User: The target is a bacterial DinB family protein.

Target sequence: MSRAKAGKKRSASSRAKNAARAKDAARVKEAARAQDPVRTEVRALVHGPSYMTFEDVVADFPMQHINTRPPHVPYTPWHLLEHMRIAQRDILDYIQDPNYRLPTWPDDYWPKPDAQADEAMWQKTVADFLRDRAALEKIAATPKVALGSALPYAPQHTLIRELLIASEHNTYHIGEFAILRQVMGTWPARRRS

Starting minibinder sequence: MDDIDRMIFDFRLFYDRAAAAGPEPAREAFEGFLDLLRDQLDEGRITRREYARIAREFREEYA

A model of the two together, with the target as the first chain:
């Protein structure tokens, strides 16, 4: 009994030391992936340029104009932001949802043309966009996930491709929204400095 | 008009998604693009000549 207990104690101690070393090695490998320059740049591109992020372009937008259709475009400011939210959510779902259903383009990527928002819907569009952008950034920053990996449900597309599409799509429409605000006169005076 | 450029930008980004799902989803996405292009014509934002040119070019590429 004493010899068997002593052997069991020594075997358990050796297994505990080996498990601790394996856990430490996994932490070092995970930290190295988190510091990968490619991963760092991709996460930054998903977040957006430091001089104009989504937060910057929607800041202080006047609520009386969220449903105003500018001349020569078929959408309102809220339509454009809601399109950005829907498209980013679609990208996020394509990356991670085992039950992903392909939306019908273009109709499933836009609110109905006559749809109007109230302030709560505007704030929800903004909040949901930011939440889903943070989710994409977290995916980009996660060391366990290889950026070059094929997507689980679409092997011809890679994770990095989808993250870069999100960056490209968001950047285009942020620029579009910024010009929309210039044309509509909805920038605060301090933005002109 | 810049709205056409936005439509083309969005279509190209998401068409590959539809094409990956198969030829019928790809066709449906392309028909969706033509419907939007028709709306531009009907609302007077492009001419019939511009509509015909863009529709022909995109049929050659995506149909």
């Amino acid at each position: 009994m004493s010899r068997a207990k002593a052997g069991k104690k020594r075997s358990a101690s050796s297994r505990a030391k080996n498990a601790a070393r394996a856990k430490d090695a996994a932490r070092v490998k995970e930290a190295a992936r988190a510091q990968d320059p490619v991963r760092t740049e991709v996460r930054a591109l998903v977040h957006g340029p430091s001089y104009m992020t989504f937060e910057d372009v929607v800041a202080d937008f006047p609520m009386q104009h969220i449903n105003t259709r500018p001349p020569h475009v078929p959408y309102t400011p809220w339509h454009l932001l809601e399109h950005m939210r829907i498209a980013q959510r679609d990208i996020l779902d394509y990356i991670q949802d085992p039950n992903y259903r392909l939306p019908t383009w273009p109709d499933d990527y836009w609110p109905k043309p006559d749809a109007q928002a109230d302030e709560a819907m505007w704030q929800k569009t903004v909040a949901d966009f930011l939440r889903d952008r943070a989710a994409l950034e977290k995916i980009a920053a996660t060391p366990k996930v290889a950026l070059g990996s094929a997507l689980p449900y679409a092997p011809q597309h890679t994770l990095i491709r989808e993250l870069l599409i999100a960056s490209e799509h968001n950047t285009y429409h942020i620029g579009e929204f910024a010009i929309l605000r210039q044309v509509m006169g909805t920038w605060p005076a301090r933005r002109r400095s | 008009m810049d709205d056409i450029d936005r439509m083309i930008f969005d279509f190209r980004l998401f068409y590959d998604r539809a094409a990956a799902a198969g030829p019928e989803p790809a066709r449906e996405a392309f028909e969706g693009f033509l419907d939007l292009l028709r709306d531009q014509l009907d609302e007077g934002r492009i001419t019939r000549r511009e509509y015909a040119r863009i529709a022909r070019e995109f049929r050659e590429e995506y149909a």

Expert: Every structure and binding outcome here comes from computation rather than experiment.

User: Is it correct to say that the Ala18Glu/Phe33Thr variant outperforms the starting design in predicted binding?

Expert: No, it is predicted to underperform badly, so the starting design remains the reference. Binder Ala18 grazes target Leu102, and binder Phe33 rests on target Trp105. The variant has no reliable pose, so its contacts are unknown. Adding charge and removing a ring beside these hydrophobic residues could both hurt.

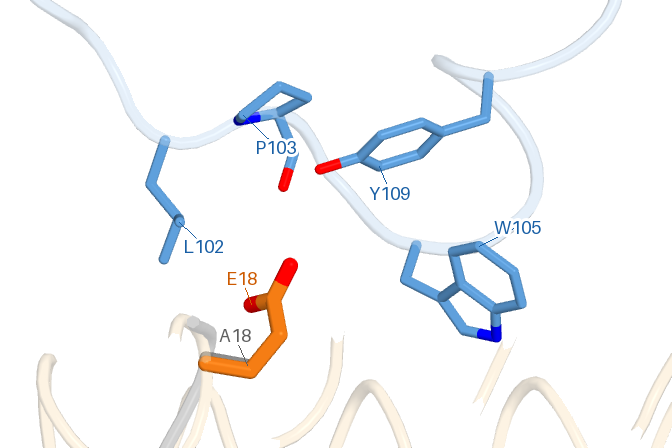
Ala18Glu is shown near target Leu102 and Trp105, with the old side chain gray, the new one orange and target residues blue. The close-ups each come from a single predicted structure, whose polar contacts are dashed; the text goes by what most predictions agree on, which may be fewer bonds.

User: Would you expect Asp3Val/Phe14Arg/Arg17Tyr to loosen the binder's hold?

Expert: Yes, the predicted hold loosens greatly. In the reference, binder Asp3 touches target Pro74, binder Phe14 nestles among target Ala87, Ile91, Trp105, Tyr109 and His169, and binder Arg17 forms salt bridges with target Asp90 and Glu162. The variant cannot be placed with confidence. Putting charge in a largely hydrophobic pocket and removing the salt bridges are both plausible causes.

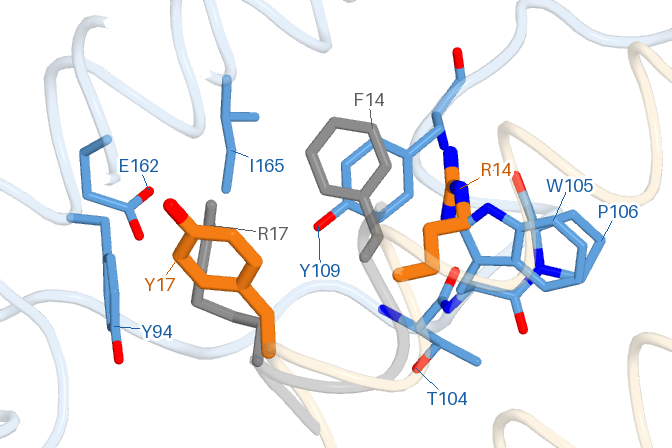
Arg17Tyr and Phe14Arg are overlaid on the reference pose near target Tyr94, Trp105, Tyr109 and Glu162.

User: What consequence does Asp10Glu/Phe30Leu have for binding?

Expert: Predicted binding becomes stronger, and this variant becomes the reference. Binder Glu10 keeps the aspartate's hydrogen bonds to target His83, His169 and His173, while binder position 30 has no lasting target contact with either side chain. The longer acid may reach the histidines more comfortably, though an effect of Leu30 on the binder's fold cannot be excluded.

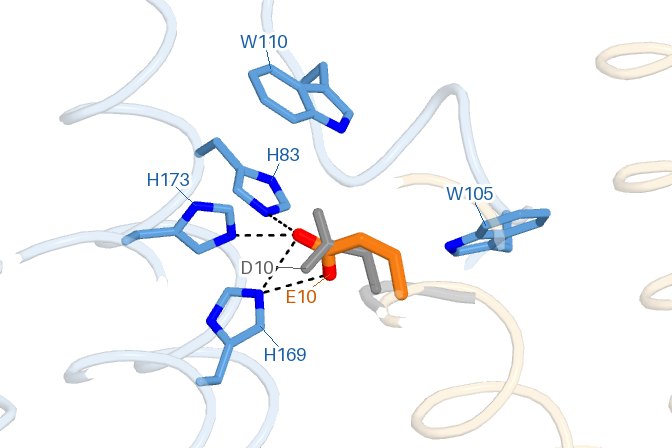
Asp10Glu is shown with target His83, His169 and His173.

User: In which direction does Phe14Trp/Phe33Ile push binding?

Expert: Sharply downward in the prediction. Binder Phe14 now lies against target Leu102, Trp105 and Tyr109; tryptophan exchanges the Leu102 contact for Ala87, Ile91 and His169. Binder position 33 still meets target Trp105, but binder Arg17 loses its packing against target Tyr100 and Leu102. The bigger ring may crowd the site, although the two mutations are not separated.

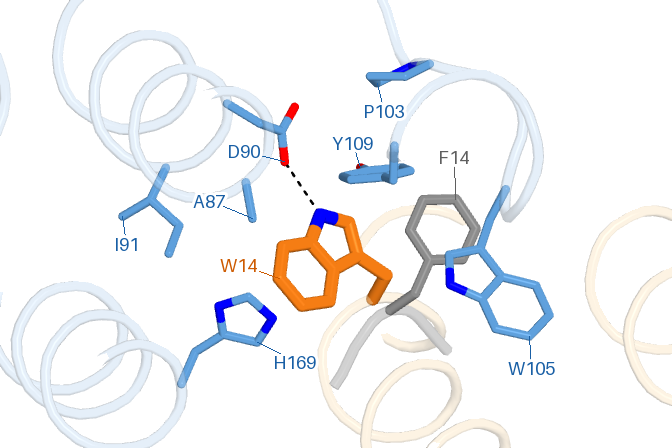
Phe14Trp is shown with target Ala87, Ile91, Trp105 and Tyr109.

User: What verdict would you give Phe9His/Phe11Tyr/Phe14Ile?

Expert: Very unfavourable; predicted binding falls steeply. Binder Phe9 covers target Glu168, His169 and Tyr172, whereas histidine keeps only Glu168, adding a hydrogen bond to it. Binder Tyr11 stays on target Trp105, and binder Ile14 keeps target Trp105 and Tyr109 but loses Leu102. Reduced aromatic packing is a likely cost.

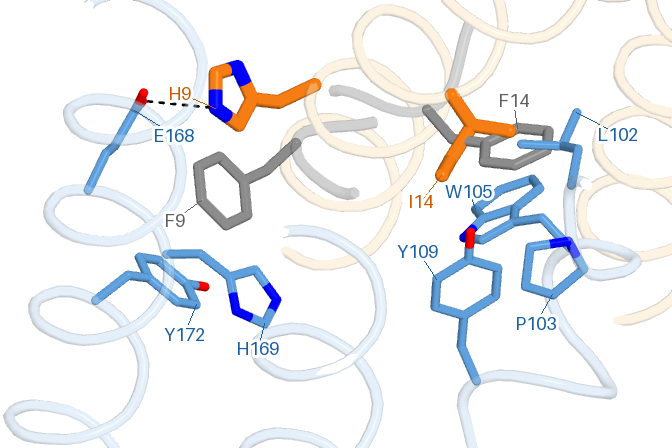
Phe14Ile and Phe9His are shown with target Trp105, Tyr109, Glu168 and Tyr172.

User: Does Phe11Ile/Ala20Asn improve complementarity at the interface?

Expert: No, modelled binding worsens. Binder Ile11 still touches target Trp105. Binder Ala20 has a backbone hydrogen bond to target Gln156; asparagine instead bonds to target Tyr94 and leans on Gln156 and His157. These contacts do not clearly explain the decline.

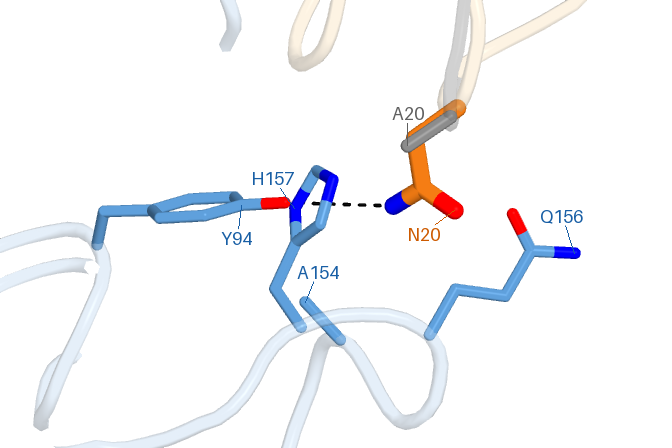
Ala20Asn is shown with target Tyr94, Gln156 and His157.

User: Is it correct to say that Asp16Gly/Ala29Met outperforms the reference?

Expert: Yes, it is predicted to bind better, and it becomes the reference. Binder Gly16 gives up the aspartate's salt bridge to target Arg161, while binder Met29 settles against target Trp105, which alanine hardly reaches. Binder Phe14 also trades target Leu102 for Ile91 and His169. The added hydrophobic packing may outweigh the lost charge pair.

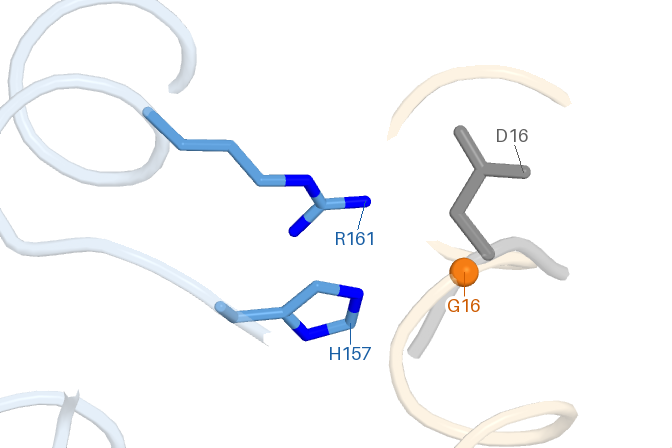
Asp16Gly is shown with target His157 and Arg161.

User: Would you expect Glu10Leu/Phe11Tyr/Ala20Tyr to loosen the hold?

Expert: Yes, the computed hold is far looser. Binder Leu10 only brushes target His83, His169 and His173 and cannot make glutamate's hydrogen bonds. Binder Tyr11 keeps target Trp105, and binder Tyr20 extends from target Gln156 to Ala154 and His157. Leaving the histidines without their polar partner seems the likeliest cause.

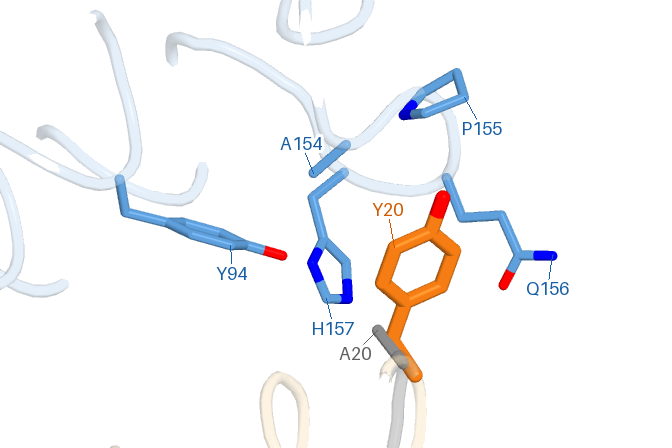
Ala20Tyr is shown with target Ala154, Gln156 and His157.

User: What consequence does Asp3Asn/Phe11Tyr have?

Expert: Essentially none; predicted binding is about the same, and the reference stays. Binder position 3 leaves target Pro74 and just grazes Tyr172, while binder Tyr11 preserves the ring contact with target Trp105. This suggests Phe11Tyr is not the main problem in the earlier variants containing it.

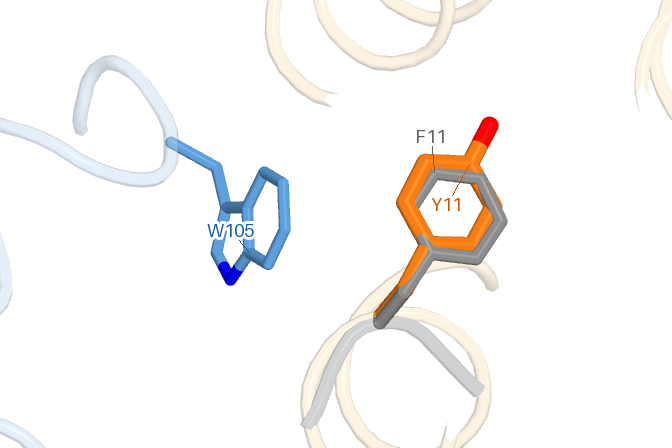
Phe11Tyr is shown with target Trp105.

User: In which direction does Met1Arg/Arg17Asp push binding?

Expert: Far downward, as modelled. Binder position 1 loses its contact with target Tyr172. Binder Arg17 pairs with target Asp90 and Glu162, whereas aspartate puts a negative charge beside them. That repulsion probably outweighs its new salt bridge to target Arg161.

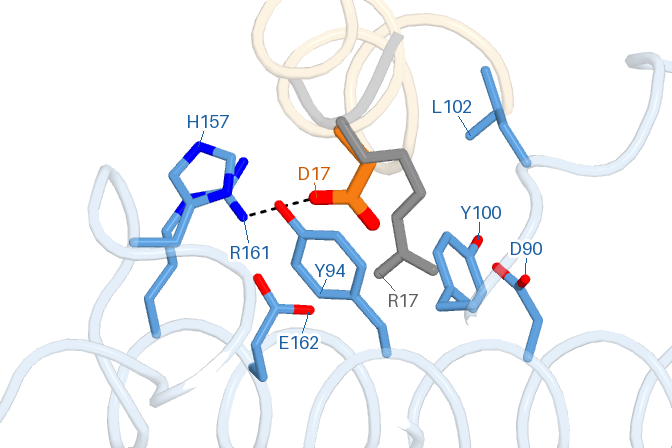
Arg17Asp is shown with target Asp90, Arg161 and Glu162.

User: What verdict would you give Phe11Tyr/Arg17Trp?

Expert: Strongly unfavourable; predicted binding plunges, and no dependable pose emerges. Since tyrosine at binder position 11 appears tolerated beside target Trp105, suspicion falls on Arg17Trp. A bulky neutral ring cannot replace arginine's salt bridges to target Asp90 and Glu162.

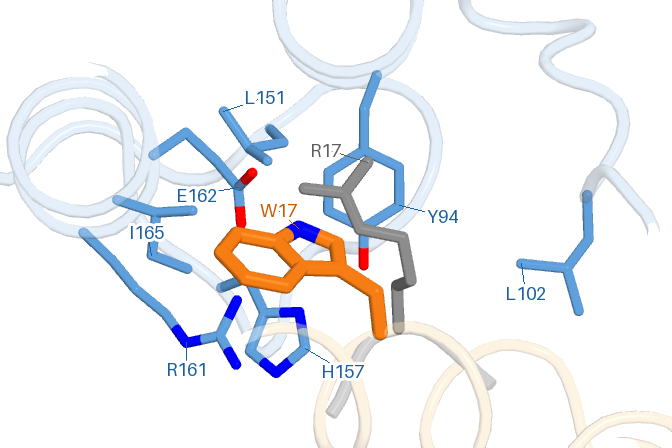
Arg17Trp is overlaid on the reference pose near target Tyr94, Arg161 and Glu162.

User: Does Arg6Phe/Ala18Tyr improve complementarity?

Expert: No, predicted binding is roughly unchanged, so neither mutation is kept. Binder Phe6 retains arginine's contact with target Tyr172 but loses Tyr75. Where binder Ala18 only skims target Leu102, tyrosine lies against Leu102, Pro103 and Trp105 and hydrogen-bonds to the Pro103 backbone. Gains and losses may cancel.

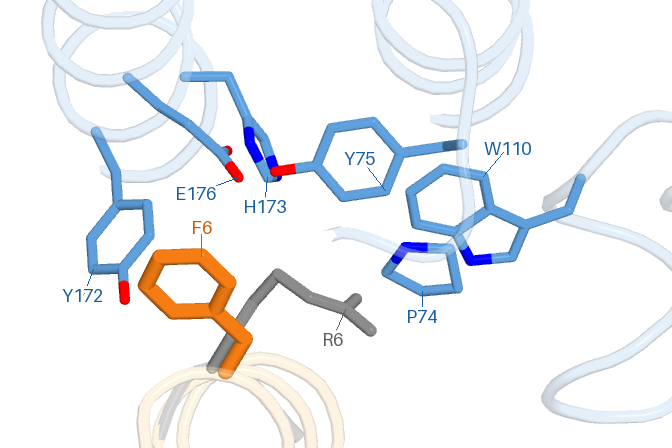
Arg6Phe is shown with target Tyr75, Trp110 and Tyr172.

User: Is it correct to say that Leu13Gln/Leu36Val outperforms the reference?

Expert: No, it is predicted to underperform. Binder Leu13 sits against target Ile165, Glu168 and His169; glutamine hydrogen-bonds to Glu168 but loses Ile165. The shorter binder Val36 keeps target Pro106 but loses Trp105. Both mutations remove hydrophobic contact, which may explain the drop.

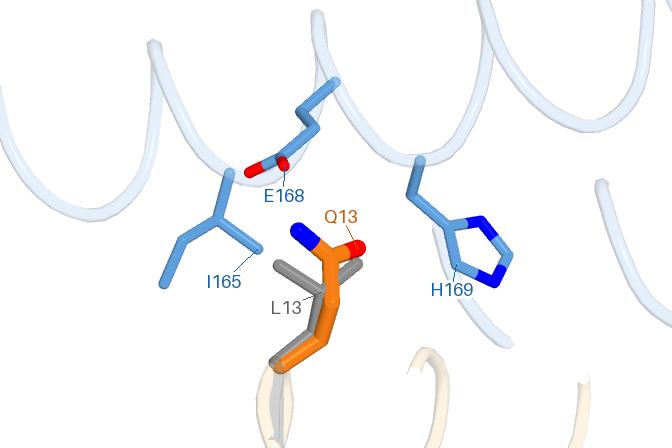
Leu13Gln is shown with target Ile165, Glu168 and His169.

User: Would you expect Met7Gln/Asp35Arg/Leu36Tyr to loosen the hold?

Expert: No, it tightens the predicted hold, and this becomes the reference. Binder Gln7 packs against and hydrogen-bonds to target Trp105, which methionine only brushes. Binder Arg35 newly grazes target Thr104 and Trp105, while binder Tyr36 loses target Trp105 and only skims Pro106. The new hydrogen bond may help, but no mutation is isolated.

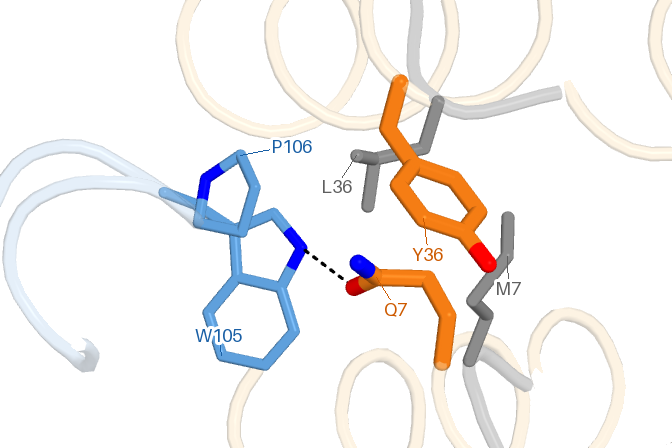
Met7Gln and Leu36Tyr are shown with target Trp105 and Pro106.

User: What consequence does Ile4Val/Gly32Ala have?

Expert: Little or none in the prediction, so the reference stands. Binder position 4 has no persistent target contact either way. Binder Ala32 presses on target Trp105, which glycine scarcely meets, but binder Gln7 loses its contacts there, possibly an even trade.

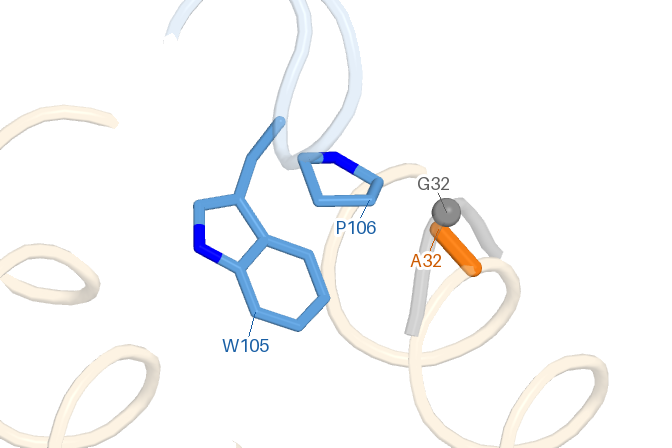
Gly32Ala is shown with target Trp105 and Pro106.

User: In which direction does Asp3Glu/Ile4Val push binding?

Expert: Nowhere much; predicted binding stays put, as does the reference. Binder Glu3 touches target Pro74 just as aspartate does, and binder Val4 remains off the interface, consistent with two conservative, peripheral changes.

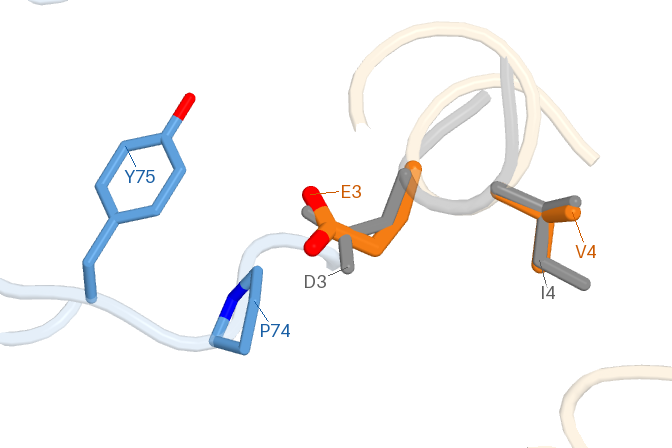
Asp3Glu and Ile4Val are shown with target Pro74 and Tyr75.

User: What verdict would you give Tyr36Leu/Arg45Ala?

Expert: Unfavourable; predicted binding goes down. Binder Leu36 regains its packing against target Trp105 and Pro106, but binder Gln7 and Glu10 lose their contacts with that tryptophan. Binder position 45, in a loop, has no stable target contact before or after. Tyr36 may help the binder indirectly, though Arg45Ala could also matter.

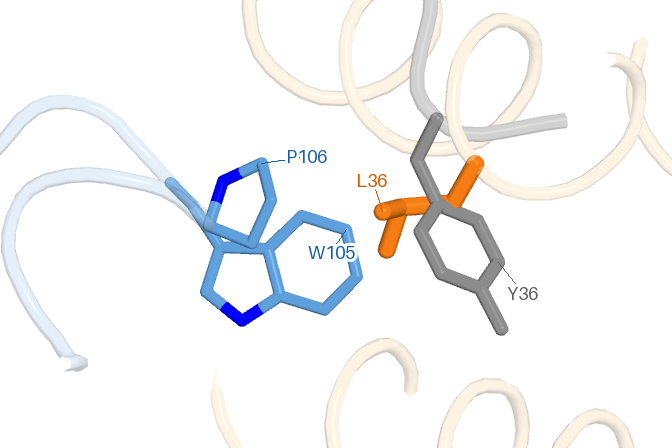
Tyr36Leu is shown with target Trp105 and Pro106.

User: Does Arg6Asn/Phe14Leu/Pro25Leu improve complementarity?

Expert: No, computed binding worsens greatly. Binder Asn6 hydrogen-bonds to target Tyr172 and Glu176 but loses arginine's contacts with Trp110 and His173. Binder Leu14 keeps target Trp105 and Tyr109 but loses Ile91 and His169, and binder position 25 leaves target Leu102. The new bonds apparently cannot repay the lost packing.

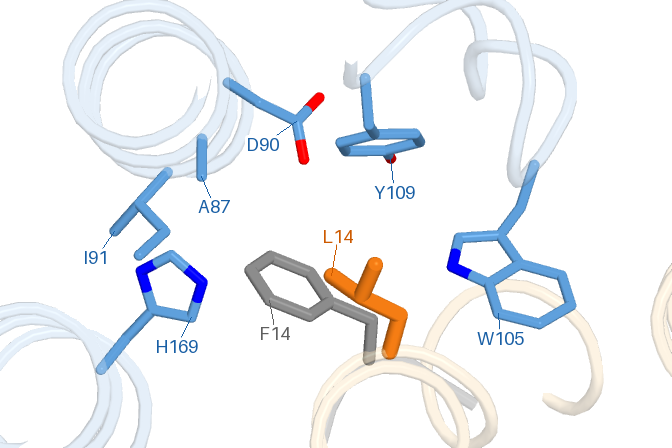
Phe14Leu is shown with target Ile91, Trp105, Tyr109 and His169.

User: Which design is best overall?

Expert: The one carrying Met7Gln/Asp10Glu/Asp16Gly/Ala29Met/Phe30Leu/Asp35Arg/Leu36Tyr. It is predicted to bind far better than the start, with a confidently modelled interface.

Final sequence: MDDIDRQIFEFRLFYGRAAAAGPEPAREMLEGFLRYLRDQLDEGRITRREYARIAREFREEYA

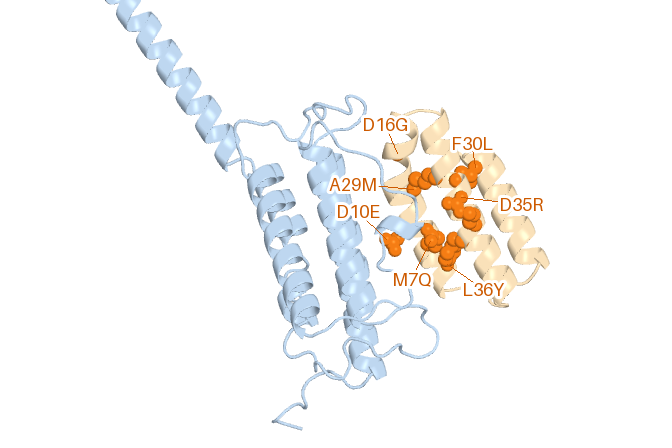
The final complex is shown with the target pale blue, the binder pale orange and side chains that differ from the start as orange spheres.

User: What does this target want from a binder?

Expert: The predictions favour an interface carried by the binder's first helix. It needs an acid at position 10, glutamate in the best design, for target His83, His169 and His173; phenylalanine at 14 for the pocket formed by target Ile91, Trp105 and Tyr109; and arginine at 17 for target Asp90 and Glu162. Hydrophobic binder Phe9 and Leu13 cover the target helix from Ile165 to Tyr172. Target Trp105 is best surrounded, here by the binder's hydrogen-bonding Gln7, an aromatic ring at 11 and Met29 from the second helix.

Binder positions 3 and 4 appear to tolerate conservative changes. Although the mutations come in groups, making each rule an inference, the predictions argue against a hydrophobic residue at binder position 10, an acid or aromatic at 17, polar replacements at 9 and 13, and a larger, aliphatic or charged side chain at 14.